The target is an (S)-ureidoglycine aminohydrolase cupin domain-containing protein from Pseudomonadota; cupins are compact proteins built around a barrel of beta strands. The sequence shown may be one domain of a longer protein.

Target sequence: MAIKKFGTYKAPNVAPITEDLDWWTPVEGKPTMKTWIENATADGQYLTGYWEATPGSYRVTYGVDEFIHMFEGKVTLTADGEAPQHFQAGDTFQIEKGWTGIWKTEETVRKCFAIRVS

The site is made of strands and the loops beside them. It has a greasy side, with Ile17, Leu21, Trp23, Ile37, Leu47, Val64, Ile115 and Val117, and an acidic edge, with Glu19, Asp20 and Asp22. Between them, stretches such as Asp43-Gly44 and Thr61-Gly63 offer exposed backbone.

The binder is a 94-residue helical miniprotein that meets this site with its third and fourth helices. In the starting model, helix 3 supplies mostly greasy contacts, while helix 4 faces the acidic edge.

Starting binder: MESVEELFAESGKSDREIIELASRAFDRFYERKSGQVSPEMARRLRIWRVQFRLMLLSGATLEQLRRFYRKLRRKLSREDREEFFRAIEEALRQ

Co-folded model of the target and the binder:
Amino acid sequence: MAIKKFGTYKAPNVAPITEDLDWWTPVEGKPTMKTWIENATADGQYLTGYWEATPGSYRVTYGVDEFIHMFEGKVTLTADGEAPQHFQAGDTFQIEKGWTGIWKTEETVRKCFAIRVS
Amino acid sequence: MESVEELFAESGKSDREIIELASRAFDRFYERKSGQVSPEMARRLRIWRVQFRLMLLSGATLEQLRRFYRKLRRKLSREDREEFFRAIEEALRQ
């Protein structure tokens, strides 16, 4: 068993995925994202790392729960048929499996995340 | 059959079934290849396996799967692309 030290959100230890995650669909503006998987367990079922997104909107369905802490930025999350919710730098929140809606990046987001894949 | 688009169209399976079977085909491909490639490629294959699982769990469309597949192919050798395509082909015929 070991302690795994990540890079910082400004200097991750791994190369990013620089293409958009394919189940995220751009719907407004020209958003981009980068994803750093700092750790994936050997079975591939627990992932932790960093993520960045530039201003713009994506439509997304969450097939997993995701823990989020925001270091920078502002985001508005609007579930289908519901009022928008606003989050910003310093906020910690979780998006639950089944959530479907619009992720609107208002100011470039930099966050850490944890997901458990089934 | 020469393209993944034709293979999917001719399978007779639902979009969901195709995505599930492609994900399982990638798992089999991954298990064969992960010990035979560079450390950099092995890490990339691990991440792609996770991305397949996330696409399945998050309700990705078949068009999103096709785009992911095209991106993935650009990073594989010709031999590996052919091997993975055959794994998908085998999975869809079962």

Structures and binding changes here are all computed by a model; none has been measured. Each step alters the incumbent, the best design so far. A mutation is carried forward only if the prediction improves; otherwise the incumbent stays as it is.

Q: Binder Leu54, on helix 3, sits against target Trp23, Val64 and Ile115. Arg67, on helix 4, only grazes target Asp22. Would you be able to tell me whether L54A/R67K damages the interface between this binder and the target?

A: Yes, binding likely suffers, and by a wide margin, so the incumbent stays. The model gives no trustworthy placement for either new residue. Alanine is much smaller than leucine and probably leaves the greasy patch poorly filled, though this pair alone can't separate the two mutations.

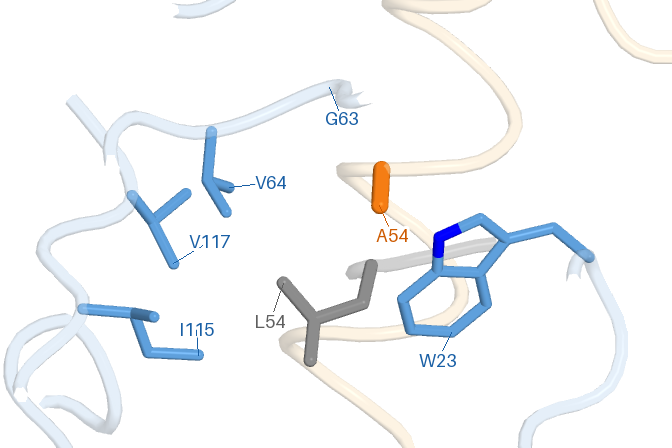
Close-up of L54A, with the old side chain in gray, the new one in orange and target residues, including Trp23, Val64 and Ile115, in blue. Throughout, dashed lines are the polar contacts of just the one model drawn; the text counts only contacts that most of the models share.

Q: Binder Gln64, on helix 4, rests on target Asp22, hydrogen-bonds to that residue's backbone and also hydrogen-bonds to Thr25. I'd be much obliged if you could tell me whether Q64E improves the affinity of this binder for the target.

A: No, predicted affinity drops sharply, and Gln64 stays. The new residue's position can't be read with confidence. A likely reason is charge: glutamate puts a negative group where neutral glutamine sat, right beside the negative Asp22.

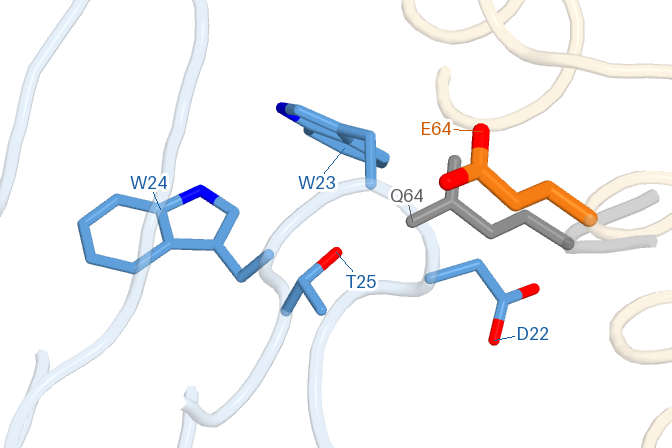
Close-up of Q64E near target residues Asp22 and Thr25.

Q: Binder Ile47, on helix 3, lies against target Ile37, while nearby Arg49 has no steady partner on the target. Does I47A/R49Y compromise binding relative to the incumbent?

A: Yes, the model expects it to compromise binding badly, and neither mutation is kept. Neither new side chain is placed reliably. Losing greasy bulk opposite Ile37 may contribute, but the tyrosine arrives at the same time, so the blame can't be divided.

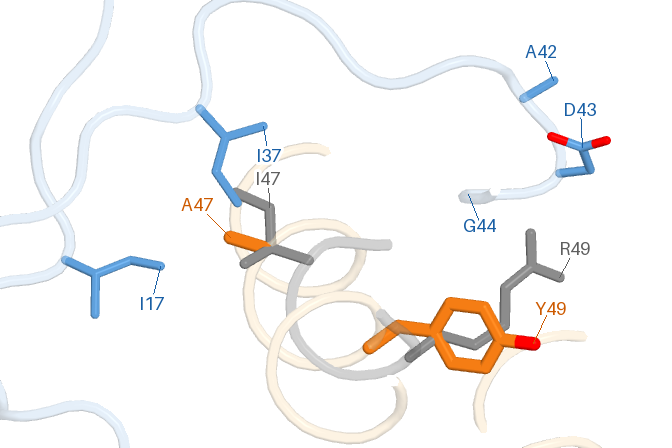
Close-up of I47A/R49Y, with target residues Ile37, Asp43 and Gly44 among those drawn.

Q: Binder Arg53, on helix 3, rests on target Val117. True or false: the R53K variant would outperform the incumbent in binding the target.

A: False; the two are predicted to tie, so the incumbent keeps its arginine. Lys53 still rests on Val117, and binder Leu57 now reaches that residue too. Both side chains are long and positively charged, which probably explains why the swap matters so little.

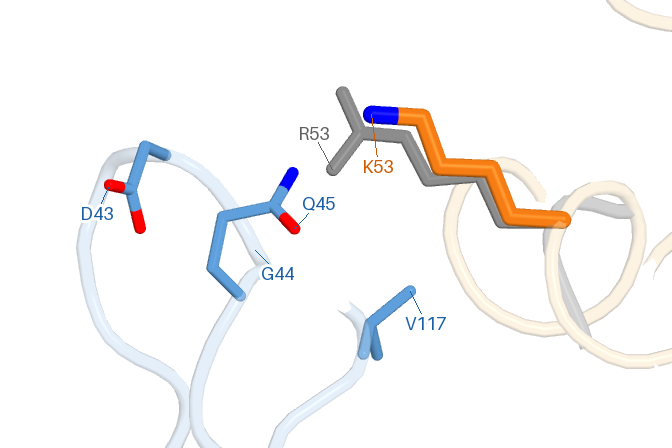
Close-up of R53K beside target residue Val117.

Q: On helix 4, binder Gln64 keeps its contacts with target Asp22 and Thr25, and Phe68 also lies against Asp22. Might the Q64Y/F68N variant be expected to bind the target more poorly?

A: Yes, much poorer binding is expected, and both original residues remain. The model can't place either replacement with confidence. The pair removes glutamine's amide and phenylalanine's aromatic ring together, so the loss can't be pinned on one of them.

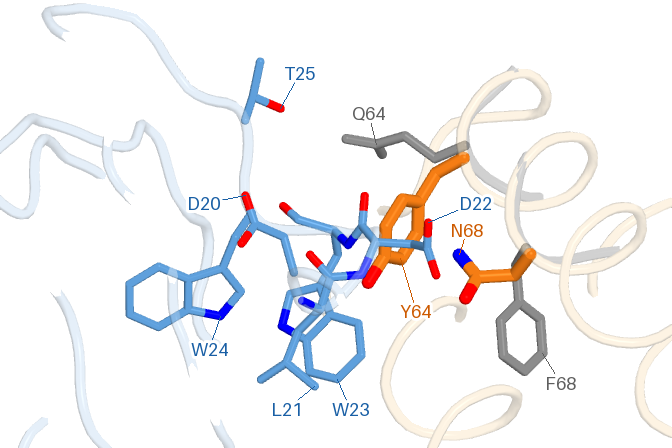
Close-up of Q64Y/F68N, laid onto the earlier design's pose, near target residues Asp22 and Thr25.

Q: Leu54 returns, still set against target Trp23, Val64 and Ile115, this time alongside Phe68, which covers Asp22. Would you be able to tell me whether L54K/F68L damages the interface between this binder and the target?

A: Yes, binding likely suffers heavily, and the incumbent is unchanged. No dependable contacts can be read for Lys54 or Leu68. A charged lysine is a poor match for greasy surroundings, which may be part of the story, but the second mutation clouds it.

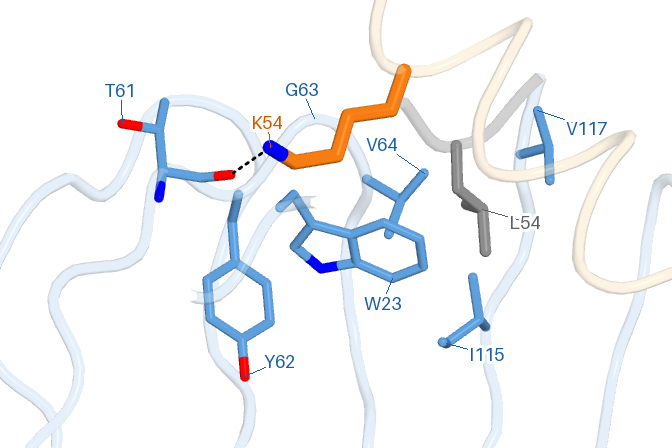
Close-up of L54K near target residues Trp23, Val64 and Ile115.

Q: Binder Ser34, at the end of helix 2, has no steady contact with the target. I'd be much obliged if you could tell me whether S34R improves the affinity of this binder for the target.

A: Yes, predicted affinity improves, and S34R is carried forward. Yet Arg34 makes no steady contact with the target either. The contacts don't explain the gain, so it's best noted without a mechanism.

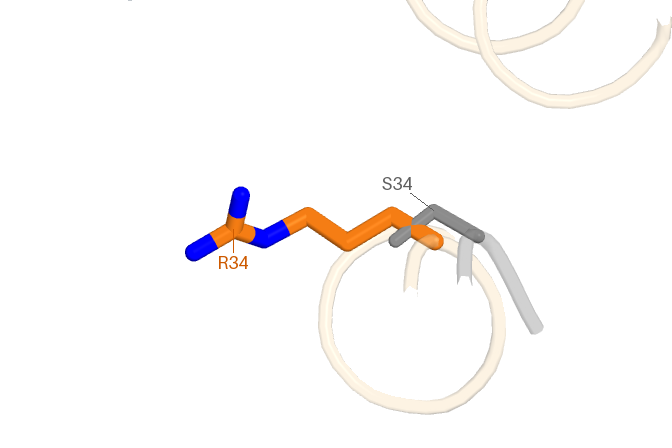
Close-up of S34R, with no target residue near enough to be drawn.

Q: Binder Lys71, on helix 4, rests on target Glu19 and forms a salt bridge with Asp22. Does K71H compromise binding relative to the incumbent?

A: Yes, it is predicted to compromise it, and Lys71 stays. His71 still touches Glu19 but loses the salt bridge with Asp22. Elsewhere, binder Gln64 now reaches Trp23 and Lys75 forms a salt bridge with Glu19, apparently without making up the difference. Histidine is shorter than lysine and carries less positive charge at neutral pH, so it probably suits this acidic edge less well.

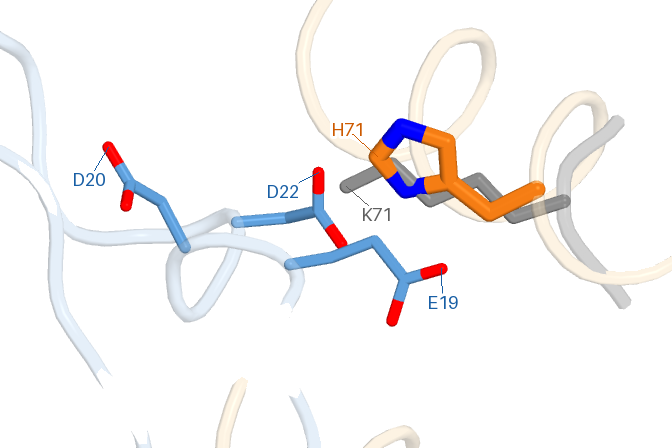
Close-up of K71H near target residues Glu19, Asp20 and Asp22.

Q: Binder Gln51, on helix 3, makes only glancing contact with target Ile17, Leu21 and Trp23. True or false: the Q51F variant would outperform the incumbent in binding the target.

A: True, the model predicts that it would, and Q51F joins S34R in the incumbent. Phe51 sits firmly against all three of those residues. Lys71 also gains a hydrogen bond to the backbone of Asp20, while Met55 gives up its contact with Asp22. The likely reason is that a large aromatic ring suits a greasy patch better than a polar amide.

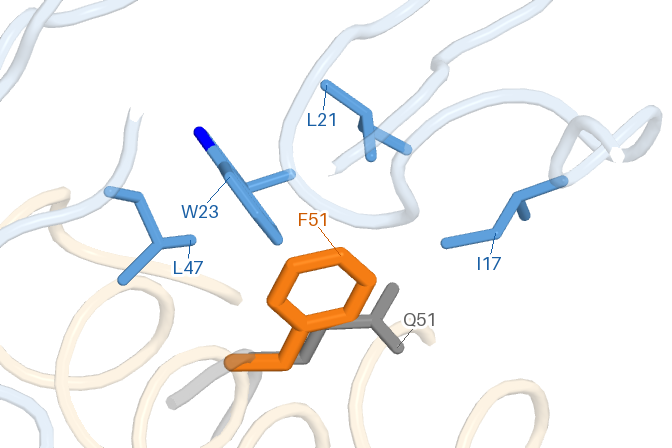
Close-up of Q51F near target residues Ile17, Leu21 and Trp23.

Q: Binder Ser58, on helix 3, touches target Trp23 and hydrogen-bonds to the backbone of Thr61 and Gly63. Gln64 holds Asp22 and Thr25 as before, and now touches Trp23 too. Might the S58E/Q64R variant be expected to bind the target more poorly?

A: Yes, far poorer binding is expected, and neither mutation is kept. Neither new side chain has a reliable position. Both replacements are larger and charged where small or neutral polar groups had fitted, a plausible source of trouble, though their separate effects stay unknown.

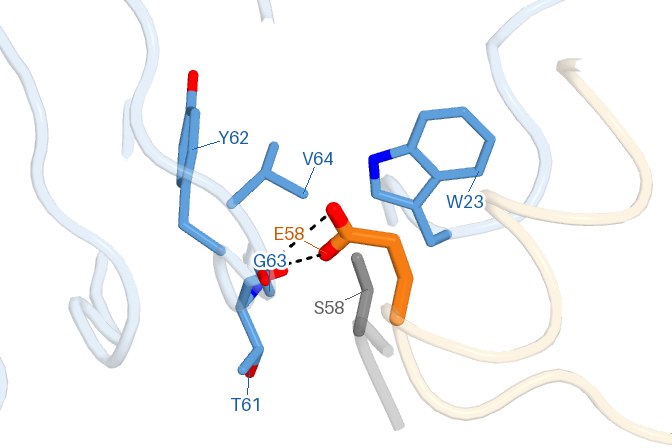
Close-up of S58E near target residues Trp23, Thr61 and Gly63.

Q: Leu54 still fills the space by target Trp23, Val64 and Ile115, and this time it changes alone. Would you be able to tell me whether L54A damages the interface between this binder and the target?

A: Yes, binding likely suffers, again by a large amount, so Leu54 stays. Here the contacts can be read: Ala54 keeps Trp23 but loses Val64 and Ile115. New contacts from Arg46 to Gly44 and from Val50 to Val117 don't appear to compensate. The shorter side chain probably can't fill the greasy space, and this time no second mutation shares the blame.

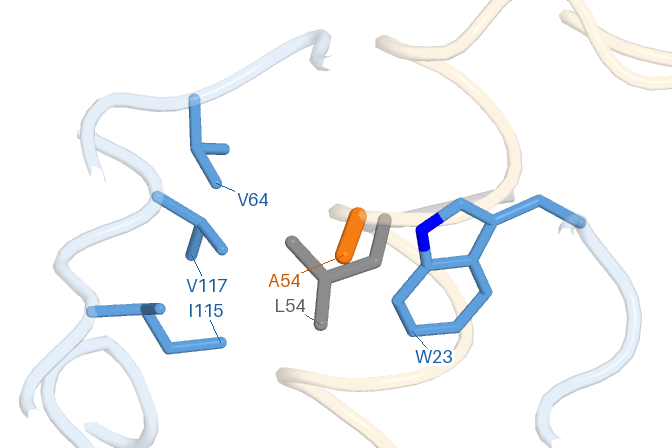
Close-up of L54A near target residues Trp23, Val64 and Ile115.

Q: Binder Phe68, on helix 4, covers target Asp22. I'd be much obliged if you could tell me whether F68G improves the affinity of this binder for the target.

A: No, predicted affinity drops, and Phe68 is retained. Gly68 is left with only a faint contact with Asp22. Glycine has no side chain beyond a hydrogen, so the cover that phenylalanine gave is probably what goes missing.

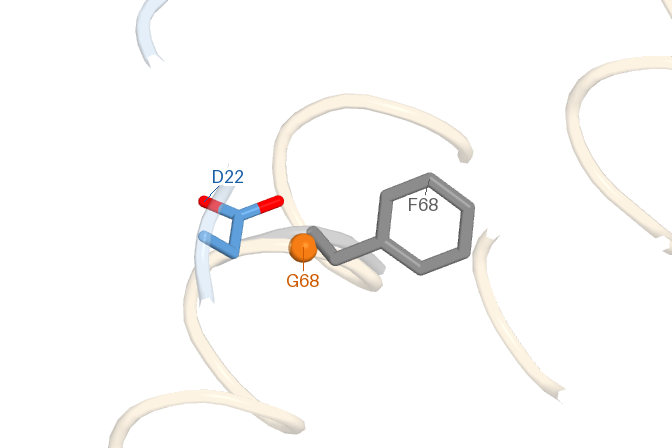
Close-up of F68G beside target residue Asp22.

Q: The same Phe68, still against target Asp22, now becomes a smaller greasy residue. Does F68L compromise binding relative to the incumbent?

A: Yes, it is predicted to compromise it, and the phenylalanine stays. Leu68 meets Asp22 only lightly. Binder Arg74 picks up a salt bridge with Glu19, but that doesn't seem to repay the loss. Leucine is greasy yet smaller and not aromatic, which suggests that the ring's size or character matters here.

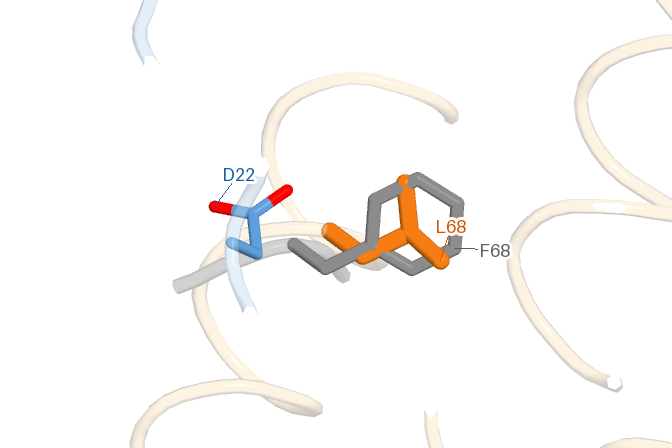
Close-up of F68L beside target residue Asp22.

Q: Binder Ile47, on helix 3, continues to sit against target Ile37. True or false: the I47E variant would outperform the incumbent in binding the target.

A: False, it is predicted to underperform, and Ile47 remains. Glu47 still lies against Ile37, Phe51 now reaches Ile37 as well, and Met55 touches Asp22, while Arg46 loses Ala42. With so much contact kept, the likelier fault is its kind: a negative charge is a poor partner for greasy isoleucine.

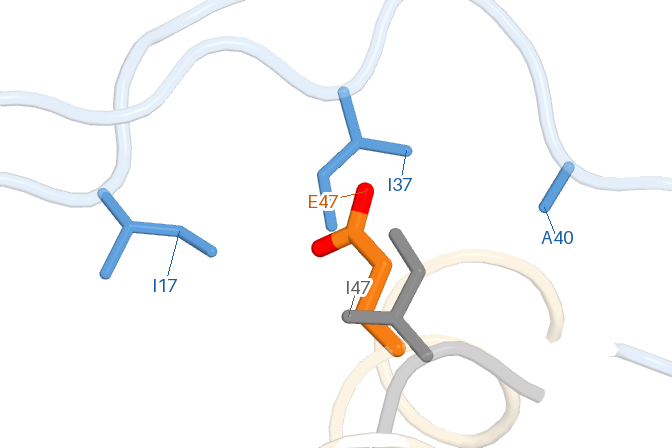
Close-up of I47E near target residues Ile17, Ile37 and Ala40.

Q: On helix 3, binder Arg46 rests on target Ala42, and Val50 rests on Gly44 and Leu47. Might the R46L/V50S variant be expected to bind the target more poorly?

A: No; it should bind better according to the model, and both mutations join the incumbent. Leu46 now sits on Gly44. Ser50 keeps Leu47 and hydrogen-bonds to the backbone of Gly44. Arg49 gains a hydrogen bond to the backbone of Asp43, and Lys75 a salt bridge with Glu19. A small polar serine plausibly suits exposed backbone, but the two mutations come together and the credit can't be split.

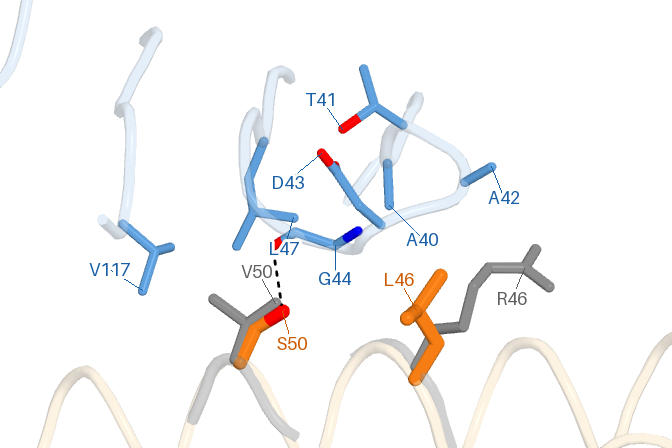
Close-up of R46L/V50S near target residues Ala42, Asp43, Gly44 and Leu47.

Q: Binder Phe51 now lies against target Ile17, Leu21, Trp23 and Ile37, and Leu57, further along helix 3, against Gly63 and Val117. Would you be able to tell me whether F51V/L57Y damages the interface between this binder and the target?

A: Yes, binding likely suffers greatly, and both residues stay as they were. Val51 manages only a faint touch on Trp23, whereas Tyr57 keeps Gly63 and Val117 and adds Ser118. The contacts point toward valine being too small for its patch, but the tyrosine can't be cleared.

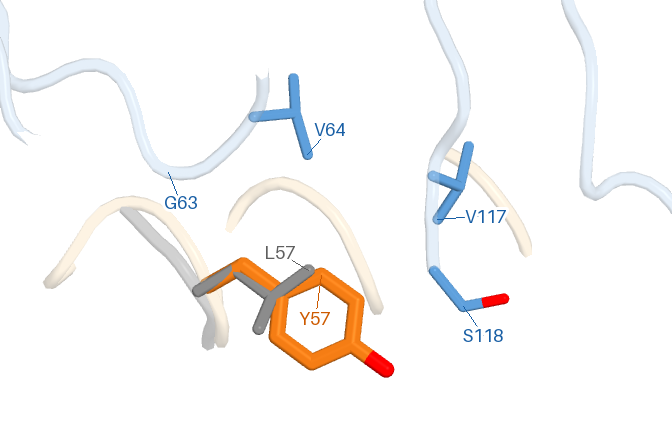
Close-up of L57Y near target residues Gly63, Val117 and Ser118.

Q: Binder Arg43, near the start of helix 3, hydrogen-bonds to the backbone of target Ile37. I'd be much obliged if you could tell me whether R43I improves the affinity of this binder for the target.

A: No, predicted affinity drops steeply, and Arg43 stays. The model offers no reliable position for Ile43. Isoleucine's side chain can't form hydrogen bonds, so the link to Ile37's backbone is probably lost.

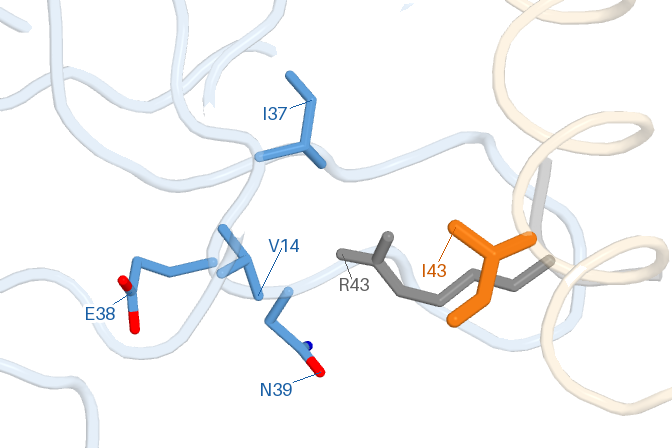
Close-up of R43I, laid onto the earlier design's pose, near target residues Ile37, Glu38 and Asn39.

The last incumbent, and so the best design overall, carries S34R, Q51F, R46L and V50S. It is predicted to bind far better than the starting design, with a confidently modelled interface.

Final binder: MESVEELFAESGKSDREIIELASRAFDRFYERKRGQVSPEMARRLLIWRSFFRLMLLSGATLEQLRRFYRKLRRKLSREDREEFFRAIEEALRQ

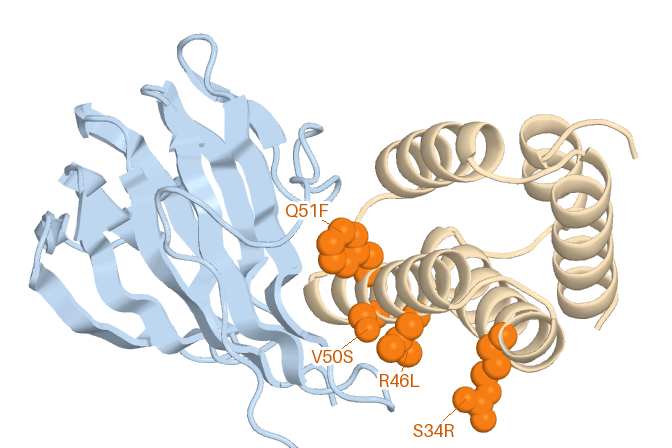
The whole final complex, with the target in pale blue, the binder in pale orange and the side chains that differ from the start as orange spheres.

What does this target want from a binder? The predictions favor a greasy helix 3 whose side chains fill their space. Position 54 needs leucine's bulk against Trp23, Val64 and Ile115; alanine alone costs a great deal. Position 51 favors phenylalanine over glutamine by Ile17, Leu21 and Trp23, and valine looks too small, though it was tried only alongside L57Y. Position 47 favors isoleucine against Ile37: glutamate does worse, and alanine fails in company with another mutation.

Where the target shows backbone, polar side chains that can hydrogen-bond look valuable. Arg43 is the clearest case, since isoleucine there is strongly disfavored. Ser58 and Ser50 seem to play similar parts, but both were changed only in pairs. At position 53, arginine and lysine serve equally well.

Along the acidic edge, the predictions favor lysine over histidine at position 71, glutamine over glutamate at 64, and phenylalanine over glycine or leucine at 68. Tyrosine and arginine at 64 also fail, but only in pairs.

The things to avoid, then, are shrinking the greasy contacts, placing negative charge beside Asp22 or Ile37, and giving up side chains that hold the target's backbone. S34R is a useful caution: it is predicted to help without touching the target, and the contacts don't say why.